# Substitutions in an antibody Fv against a HicB-like antitoxin

The target is the HicB-like antitoxin of toxin-antitoxin system domain-containing protein from the Microgenomates group.

Target sequence: MRKQVLNYTVIVKPDRRTGTDEVGFSVYCPALDVYSEGDTVEQALANIREAIELNLEVLVEEKEELPIEDEGVMVTQVTV

Starting Fv, with heavy (HC) and light (LC) chains each numbered sequentially: VH: EVQLVESGGGLVQPGGSLRLSCAASGFNFRRSNLHWVRQAPGKGLEWVAYIQTLNGFKYYADSVKGRFTISADTSKNTAYLQMNSLRAEDTAVYYCARLERIYYEIKDAYWGQGTLVTVSS VL: DIQMTQSPSSLSASVGDRVTITCRASQSISNYLAWYQQKPGKAPKLLIYSASSLQSGVPSRFSGSRSGTDFTLTISSLQPEDFATYYCQQYYNYRLTFGQGTKVEIK

Folding the sequences together gives this model.
């Protein structure tokens, strides 16, 4: 039996931190409409993982449907 | 039926404080993203603040940063805007708004009726 | 922050006229642009989302379009009830920004 792993696309951008003008990173999960931030990319990713997990726990608790992203999603850039 | 009802507006002197409330019903407040948007008399709409009620992520417009605090109480289905060090330019109708999005698509948009804050000597 | 430049600031038109209102974003916001109608003493009402998608219950005389960072709201045949102020609003991120508004007056 294969375990089902839920994956969510997140978008990390350089941004100002909440409450300061210091440079950091904001991160967004479109499937759940969840934001977080961090001083580094690694911290921002850790923080949004926690926020996503919390949202999923509440969805399960309330017996709501979990959003499922398509497999094989790729986000990239092209030079023009 | 989704409802957002603002309250707590009134007349206050410069330098004073007020706390606005946004009582919510008809949706999952526990996992909500709420905005405060204000409109000065005869002027356009200005975004003020944002909160994600579950994880506590919040952000403020530069014009209010350091003076206003957004918060939420999920046990009361209510969001708050604590406004300190009020100035005449903060005079406006304050709206609570909810934009429900999935993959950037607006699923629904809801606004309350607004509450008037007047900052005057 | 993303600036939304809306024009004109006001216009007067007759019932039956075709009216166009424009907004320009200071950067790419994809299609994440909404149009609102606001009547005096009322909260804004969503007309158009995703640049061109009509909100349920909104008359079909309203339409929206996008060309790059330029967005247009069109009222194909102005009705007396369309007297209002119209705003564009980007929702590319949580730091929402609005155009300054266009007041439409019926002659």
């Amino acid at each position: 039996m294969r375990k089902q792993v839920l994956n969510y696309t997140v978008i990390v951008k350089p941004d100002r931190r909440t409450g300061t003008d210091e440079v950091g990173f904001s991160v967004y999960c479109p499937a759940l409409d969840v934001y977080s931030e961090g001083d580094t990319v690694e911290q921002a990713l850790a923080n949004i993982r926690e926020a996503i997990e919390l949202n999923l726990e509440v969805l399960v608790e309330e017996k709501e449907e979990l959003p499922i992203e398509d497999e094989g999603v790729m986000v990239t850039q092209v030079t023009v | 039926e989704v409802q957002l009802v603002e309250s707590g507006g009134g007349l206050v002197q410069p330098g004073g404080s007020l706390r606005l409330s946004c009582a919510a019903s008809g949706f999952n407040f526990r996992r909500s993203n709420l905005h405060w948007v204000r409109q000065a008399p005869g002027k356009g709409l200005e975004w003020v603040a944002y909160i994600q009620t579950l994880n506590g992520f919040k952000y403020y417009a530069d014009s209010v940063k350091g003076r206003f605090t957004i918060s939420a109480d999920t046990s009361k289905n209510t969001a708050y805007l604590q406004m300190n060090s009020l100035r005449a330019e903060d005079t406006a109708v304050y709206y609570c708004a909810r934009l429900e999005r999935i993959y950037y698509e607006i699923k629904d948009a809801y606004w309350g009726q607004g509450t008037l804050v007047t900052v005057s000597s | 922050d993303i600036q939304m430049t809306q024009s004109p600031s006001s216009l007067s038109a007759s019932v039956g006229d075709r009216v166009t209102i424009t907004c320009r974003a200071s950067q790419s916001i994809s299609n994440y642009l909404a149009w609102y109608q606001q009547k005096p003493g009322k909260a804004p009402k969503l007309l158009i989302y995703s640049a061109s998608s009509l909100q349920s219950g909104v008359p079909s005389r309203f339409s929206g379009s996008r060309s790059g960072t330029d967005f247009t709201l069109t009222i194909s045949s102005l009705q007396p009830e369309d007297f209002a102020t119209y705003y564009c609003q980007q929702y590319y991120n949580y730091r929402l920004t609005f155009g300054q508004g266009t007041k439409v007056e019926i002659k």

All structures and effects described here are computed, from assessing the interface in predicted complexes, and none is measured.

## HC R30->Y/F57->G

HC R30->Y/F57->G is predicted to bind much more weakly than the starting design, which remains the reference. In CDR-H1, HC R30 lies against target V58 and forms a salt bridge with target E61; in CDR-H2, HC F57 covers target Y35, S36 and E37. Losing both the charge and the ring may explain why the variant has no reliable pose.

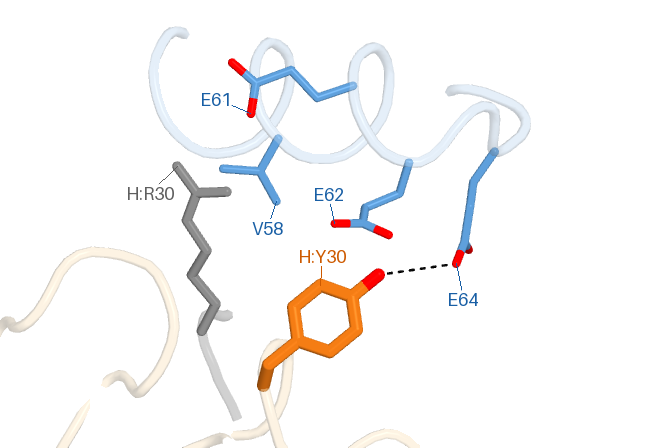
HC R30->Y near target V58, E61, E62 and E64, with the old side chain gray, the new one orange and target residues blue. Dashes in these pictures mark polar contacts in a single prediction; only those that persist from model to model count as bonds in the text.

## HC R31->L/Q52->Y/K58->S

Predicted binding weakens with HC R31->L/Q52->Y/K58->S. HC R31 hydrogen-bonds to target N55, and HC Q52 to the backbone of target D33 and Y35. HC K58 reaches target T18 through its backbone, which serine could also do. The variant cannot be placed confidently, but leucine lacks a hydrogen-bonding side chain and tyrosine may fit poorly against the target strand.

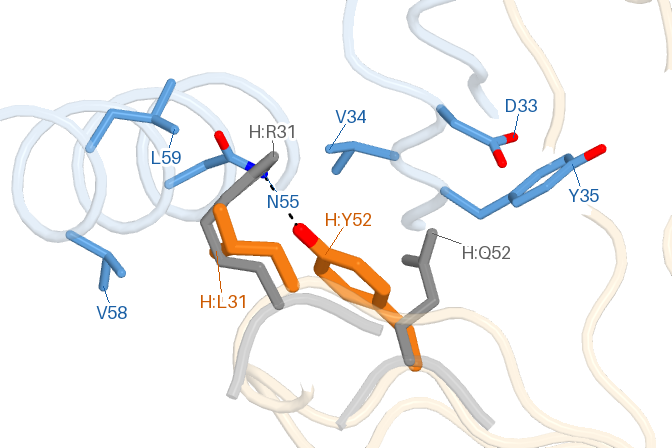
HC R31->L/Q52->Y with target D33, Y35, N55 and V58.

## HC R101->S/Y104->H

The CDR-H3 variant HC R101->S/Y104->H is predicted to bind more tightly and becomes the reference. HC R101 gives up a salt bridge to target D33 and hydrogen bonds to target Y28 and Y35, and serine makes no stable contact. HC 104 leaves target I11, Y28 and P30 to hydrogen-bond to target D33, while HC Y103 gains packing against target Y28 and D33. Smaller side chains may let the loop settle better, though neither substitution is isolated.

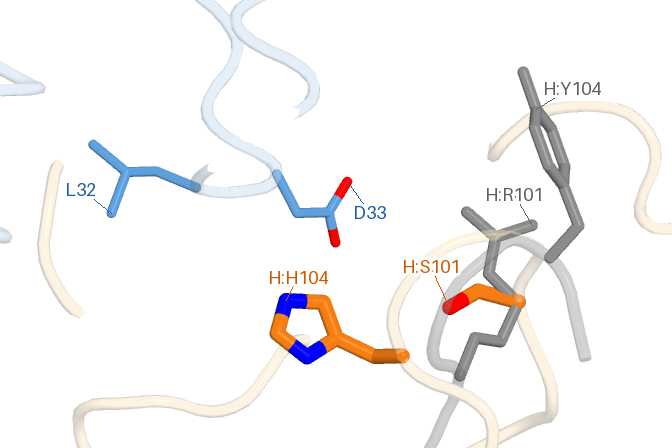
HC R101->S/Y104->H overlaid beside target L32 and D33.

## HC R31->Q/F57->Y/K58->R

HC R31->Q/F57->Y/K58->R is predicted to bind far more weakly. In the reference, HC R31 now pairs with target E62 and E64, salt bridges that neutral glutamine cannot make. Tyrosine also adds a hydroxyl to the ring resting on target Y35 and S36. Either could matter, but no dependable pose emerges to distinguish them.

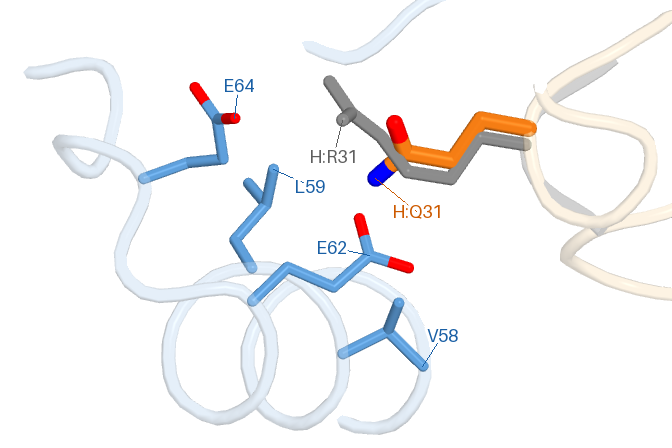
HC R31->Q overlaid near target V58, L59, E62 and E64.

## HC Y59->L/Y103->F

With HC Y59->L/Y103->F, modelled binding is much weaker. HC Y59 in CDR-H2 rests against target T18, and HC Y103 against target Y28, P30 and D33. The first loses its aromatic ring and the second only its hydroxyl. The variant's placement is uncertain, so contacts do not explain the size of the drop.

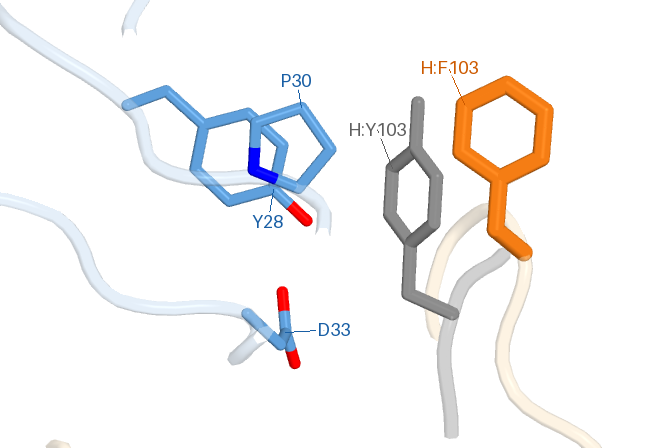
HC Y103->F overlaid near target Y28, P30 and D33.

## HC E100->R

HC E100->R is predicted to bind more weakly. Neither side chain at this CDR-H3 position holds a steady contact with the target. Other residues even gain contacts, including a hydrogen bond from HC S101 to target D33, so the cost of this charge reversal is unexplained.

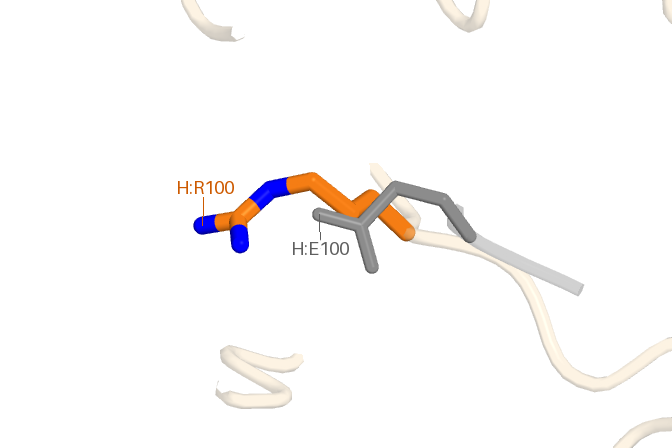
HC E100->R, with no target residue close enough to draw.

## HC F57->R/Y59->T/H104->Y

For HC F57->R/Y59->T/H104->Y, much weaker binding is predicted. It removes the CDR-H2 rings that meet target Y35, S36 and T18, and replaces the histidine bonded to target D33. No convincing pose results, possibly because charged arginine and short threonine cannot reproduce those packing surfaces.

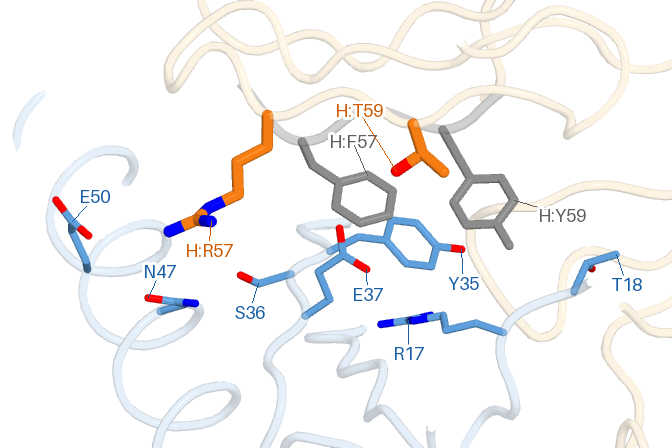
HC F57->R/Y59->T with target T18, Y35, S36 and E37.

## HC Q52->H/N55->F/Y59->G

HC Q52->H/N55->F/Y59->G is expected to bind far more weakly. HC Q52 and HC N55 both hydrogen-bond to the backbone of target Y35. Histidine changes that geometry, phenylalanine has no polar group, and glycine leaves no side chain to meet target T18. The pose is unresolved, consistent with CDR-H2 losing its hold on the strand.

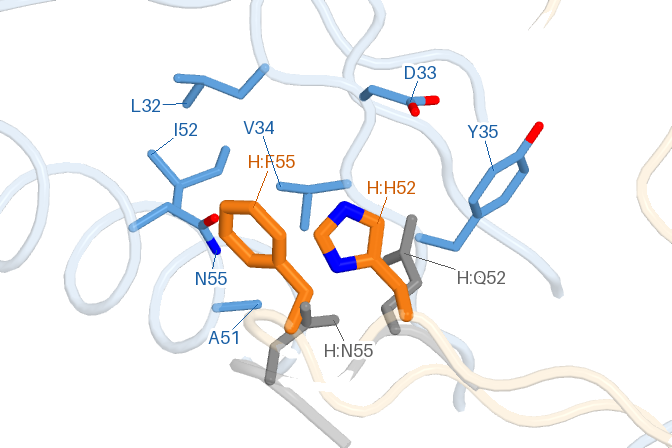
HC Q52->H/N55->F overlaid near target D33, V34, Y35 and A51.

## HC N55->D/F57->R/H104->F

HC N55->D/F57->R/H104->F is predicted to bind much more weakly. Aspartate replaces the amide bonded to the backbone of target Y35, arginine puts charge where a ring covers that residue, and phenylalanine cannot hydrogen-bond to target D33. Any of these may contribute, and the variant's position stays uncertain.

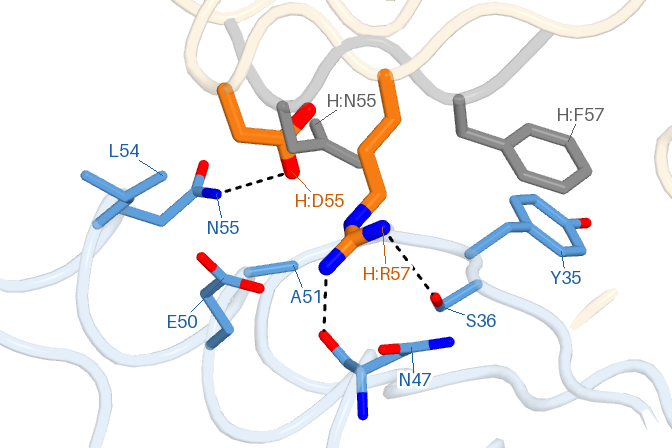
HC N55->D/F57->R with target Y35, S36, E50 and A51.

## HC R30->I/Q52->I

With HC R30->I/Q52->I, predicted binding weakens sharply. HC R30 pairs with target E61 and E62, while HC Q52 bonds to the backbone of target D33 and Y35. Isoleucine can pack but can replace neither polar interaction, a plausible reason that no trustworthy pose is found.

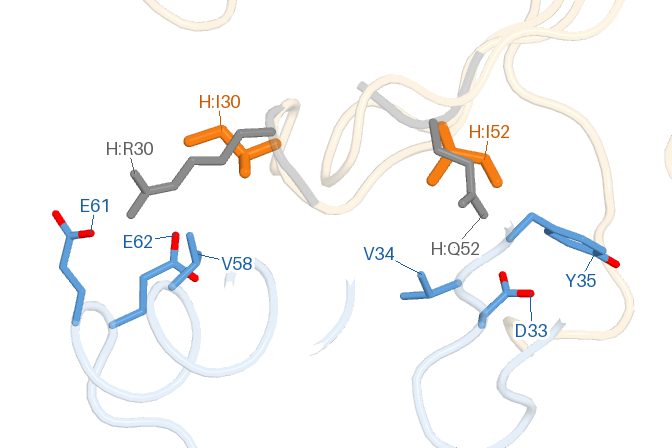
HC R30->I/Q52->I overlaid near target D33, Y35, E61 and E62.

## HC Y50->F

HC Y50->F is predicted to bind more tightly and becomes the reference. This CDR-H2 tyrosine only grazes target Y35, whereas phenylalanine packs against it, suggesting that the ring fits better without its hydroxyl. Elsewhere, HC R31 trades its salt bridges for a hydrogen bond to target N55 and contact with target L59.

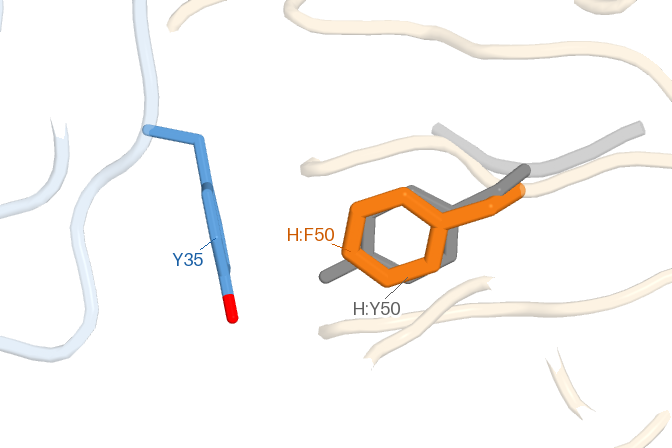
HC Y50->F beside target Y35.

## HC F50->N

HC F50->N is predicted to bind far more weakly. A small polar amide replaces the ring lying against target Y35, and the complex can no longer be modelled with confidence. As the only change, it suggests that this position needs a large nonpolar surface.

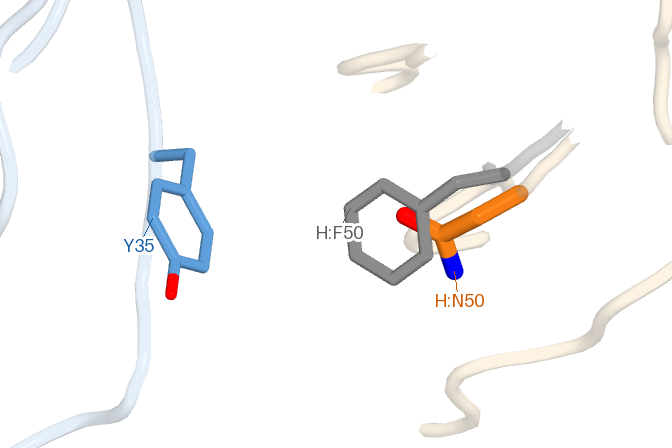
HC F50->N overlaid beside target Y35.

## HC R30->Y/N55->V

HC R30->Y/N55->V gives much weaker predicted binding. Tyrosine cannot keep the salt bridge to target E61, nor valine the hydrogen bond to the backbone of target Y35. These losses may be responsible, though no clear pose shows what the new side chains do.

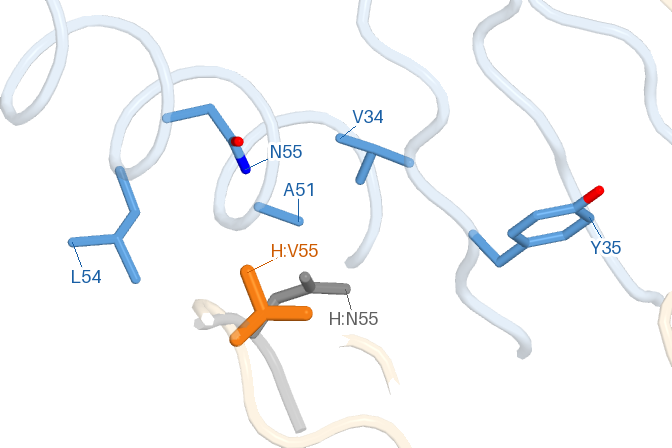
HC N55->V with target V34, Y35 and A51.

## HC F57->A/Y59->S/I102->V

HC F57->A/Y59->S/I102->V is expected to bind far more weakly, and its placement is unreliable. HC I102 has no lasting target contact in the reference. The likelier cost is therefore shrinking the two CDR-H2 side chains that cover target Y35, S36, E37 and T18.

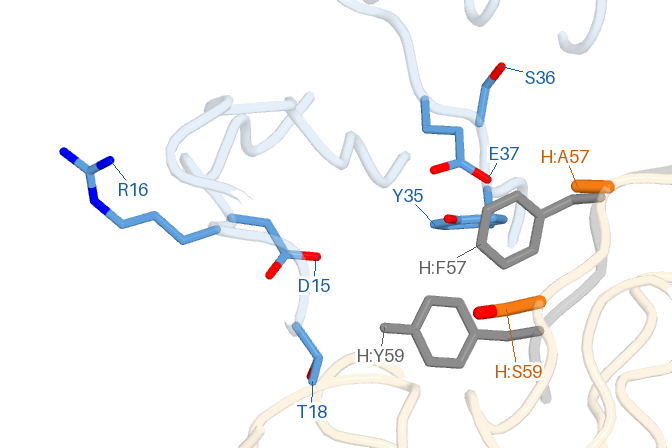
HC F57->A/Y59->S with target T18, Y35, S36 and E37.

## HC R31->L/N33->R/S101->K

With HC R31->L/N33->R/S101->K, the Fv is predicted to bind much more weakly. HC L31 still lies along the target helix but loses the hydrogen bond to target N55. HC R33 gains a salt bridge with target D33, and HC K101 presses against the same residue, while HC Q52 loses its bond to that backbone. Two long cations may crowd a site where asparagine and serine hydrogen-bond comfortably.

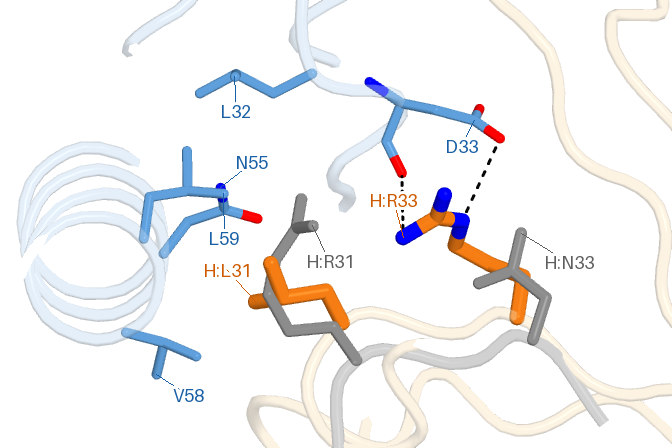
HC R31->L/N33->R with target D33, N55, V58 and L59.

## HC F57->L/HC E100->R/LC Y92->E

HC F57->L/HC E100->R/LC Y92->E is predicted to bind more tightly and becomes the reference. In CDR-L3, LC E92 forms a salt bridge with target K13, where the reference's tyrosine has no stable contact. HC L57 keeps the packing against target Y35 and E37, and HC R100 only brushes target D33. HC Y59 gains a hydrogen bond to target E37, although HC Q52 and N55 each lose one to the target backbone. Because HC E100->R alone weakens predicted binding, the other substitutions are likelier sources of the gain, but neither is tested separately.

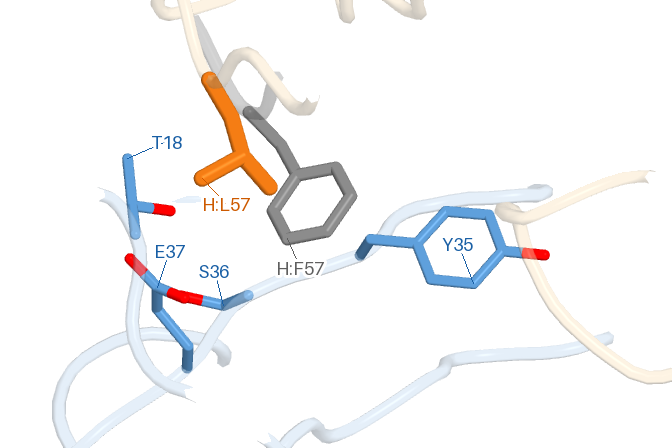
HC F57->L with target T18, Y35, S36 and E37.

## HC Y59->R/Y103->F

HC Y59->R/Y103->F is predicted to bind more weakly. HC R59 forms a salt bridge with target E37 but sits near the like charge of target R17, and target R16 loses its salt bridges to HC D62 and LC D1. HC F103 keeps its packing and its backbone bond to target P30 but cannot hydrogen-bond to target E69. These costs may outweigh the new ion pair.

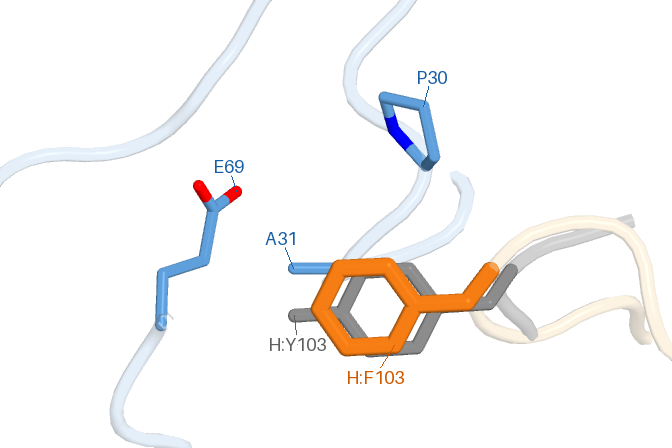
HC Y103->F with target P30, A31 and E69.

## HC Y50->F/F57->L/E100->R/R101->S/Y104->H with LC Y92->E

The best design carries these substitutions and is predicted to bind far more tightly than the starting Fv.

Final sequence: VH: EVQLVESGGGLVQPGGSLRLSCAASGFNFRRSNLHWVRQAPGKGLEWVAFIQTLNGLKYYADSVKGRFTISADTSKNTAYLQMNSLRAEDTAVYYCARLRSIYHEIKDAYWGQGTLVTVSS VL: DIQMTQSPSSLSASVGDRVTITCRASQSISNYLAWYQQKPGKAPKLLIYSASSLQSGVPSRFSGSRSGTDFTLTISSLQPEDFATYYCQQYENYRLTFGQGTKVEIK

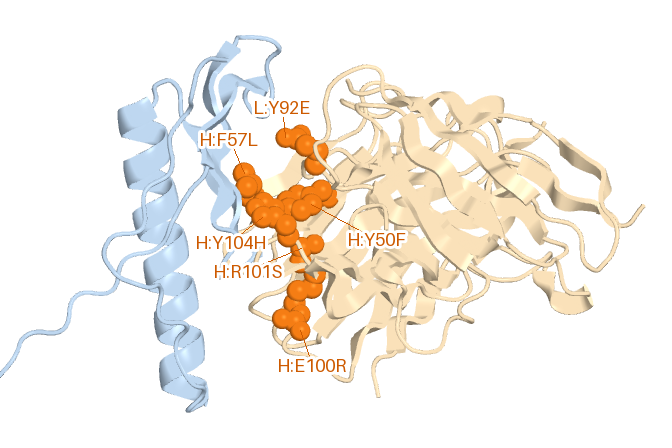
The whole final complex, with the target pale blue, the binder pale orange and side chains that differ from the start as orange spheres.

The predictions favor nonpolar packing around target Y35, with phenylalanine at HC 50, the best-isolated preference, and leucine or phenylalanine at HC 57. They also favor keeping the amides at HC 33, 52 and 55 along that strand, and the compact pair HC S101 and H104 in CDR-H3.

Around this core, the favored designs keep HC R30 and R31 against the target helix and its acidic end, use the tyrosines at HC 59 and 103 to hydrogen-bond to target E37 and E69, and place LC E92 opposite target K13. Most of these preferences are inferred from combined substitutions. The predictions argue against small or charged side chains in place of the packing at target Y35, long cations crowded around target D33, and added positive charge near target R16 and R17.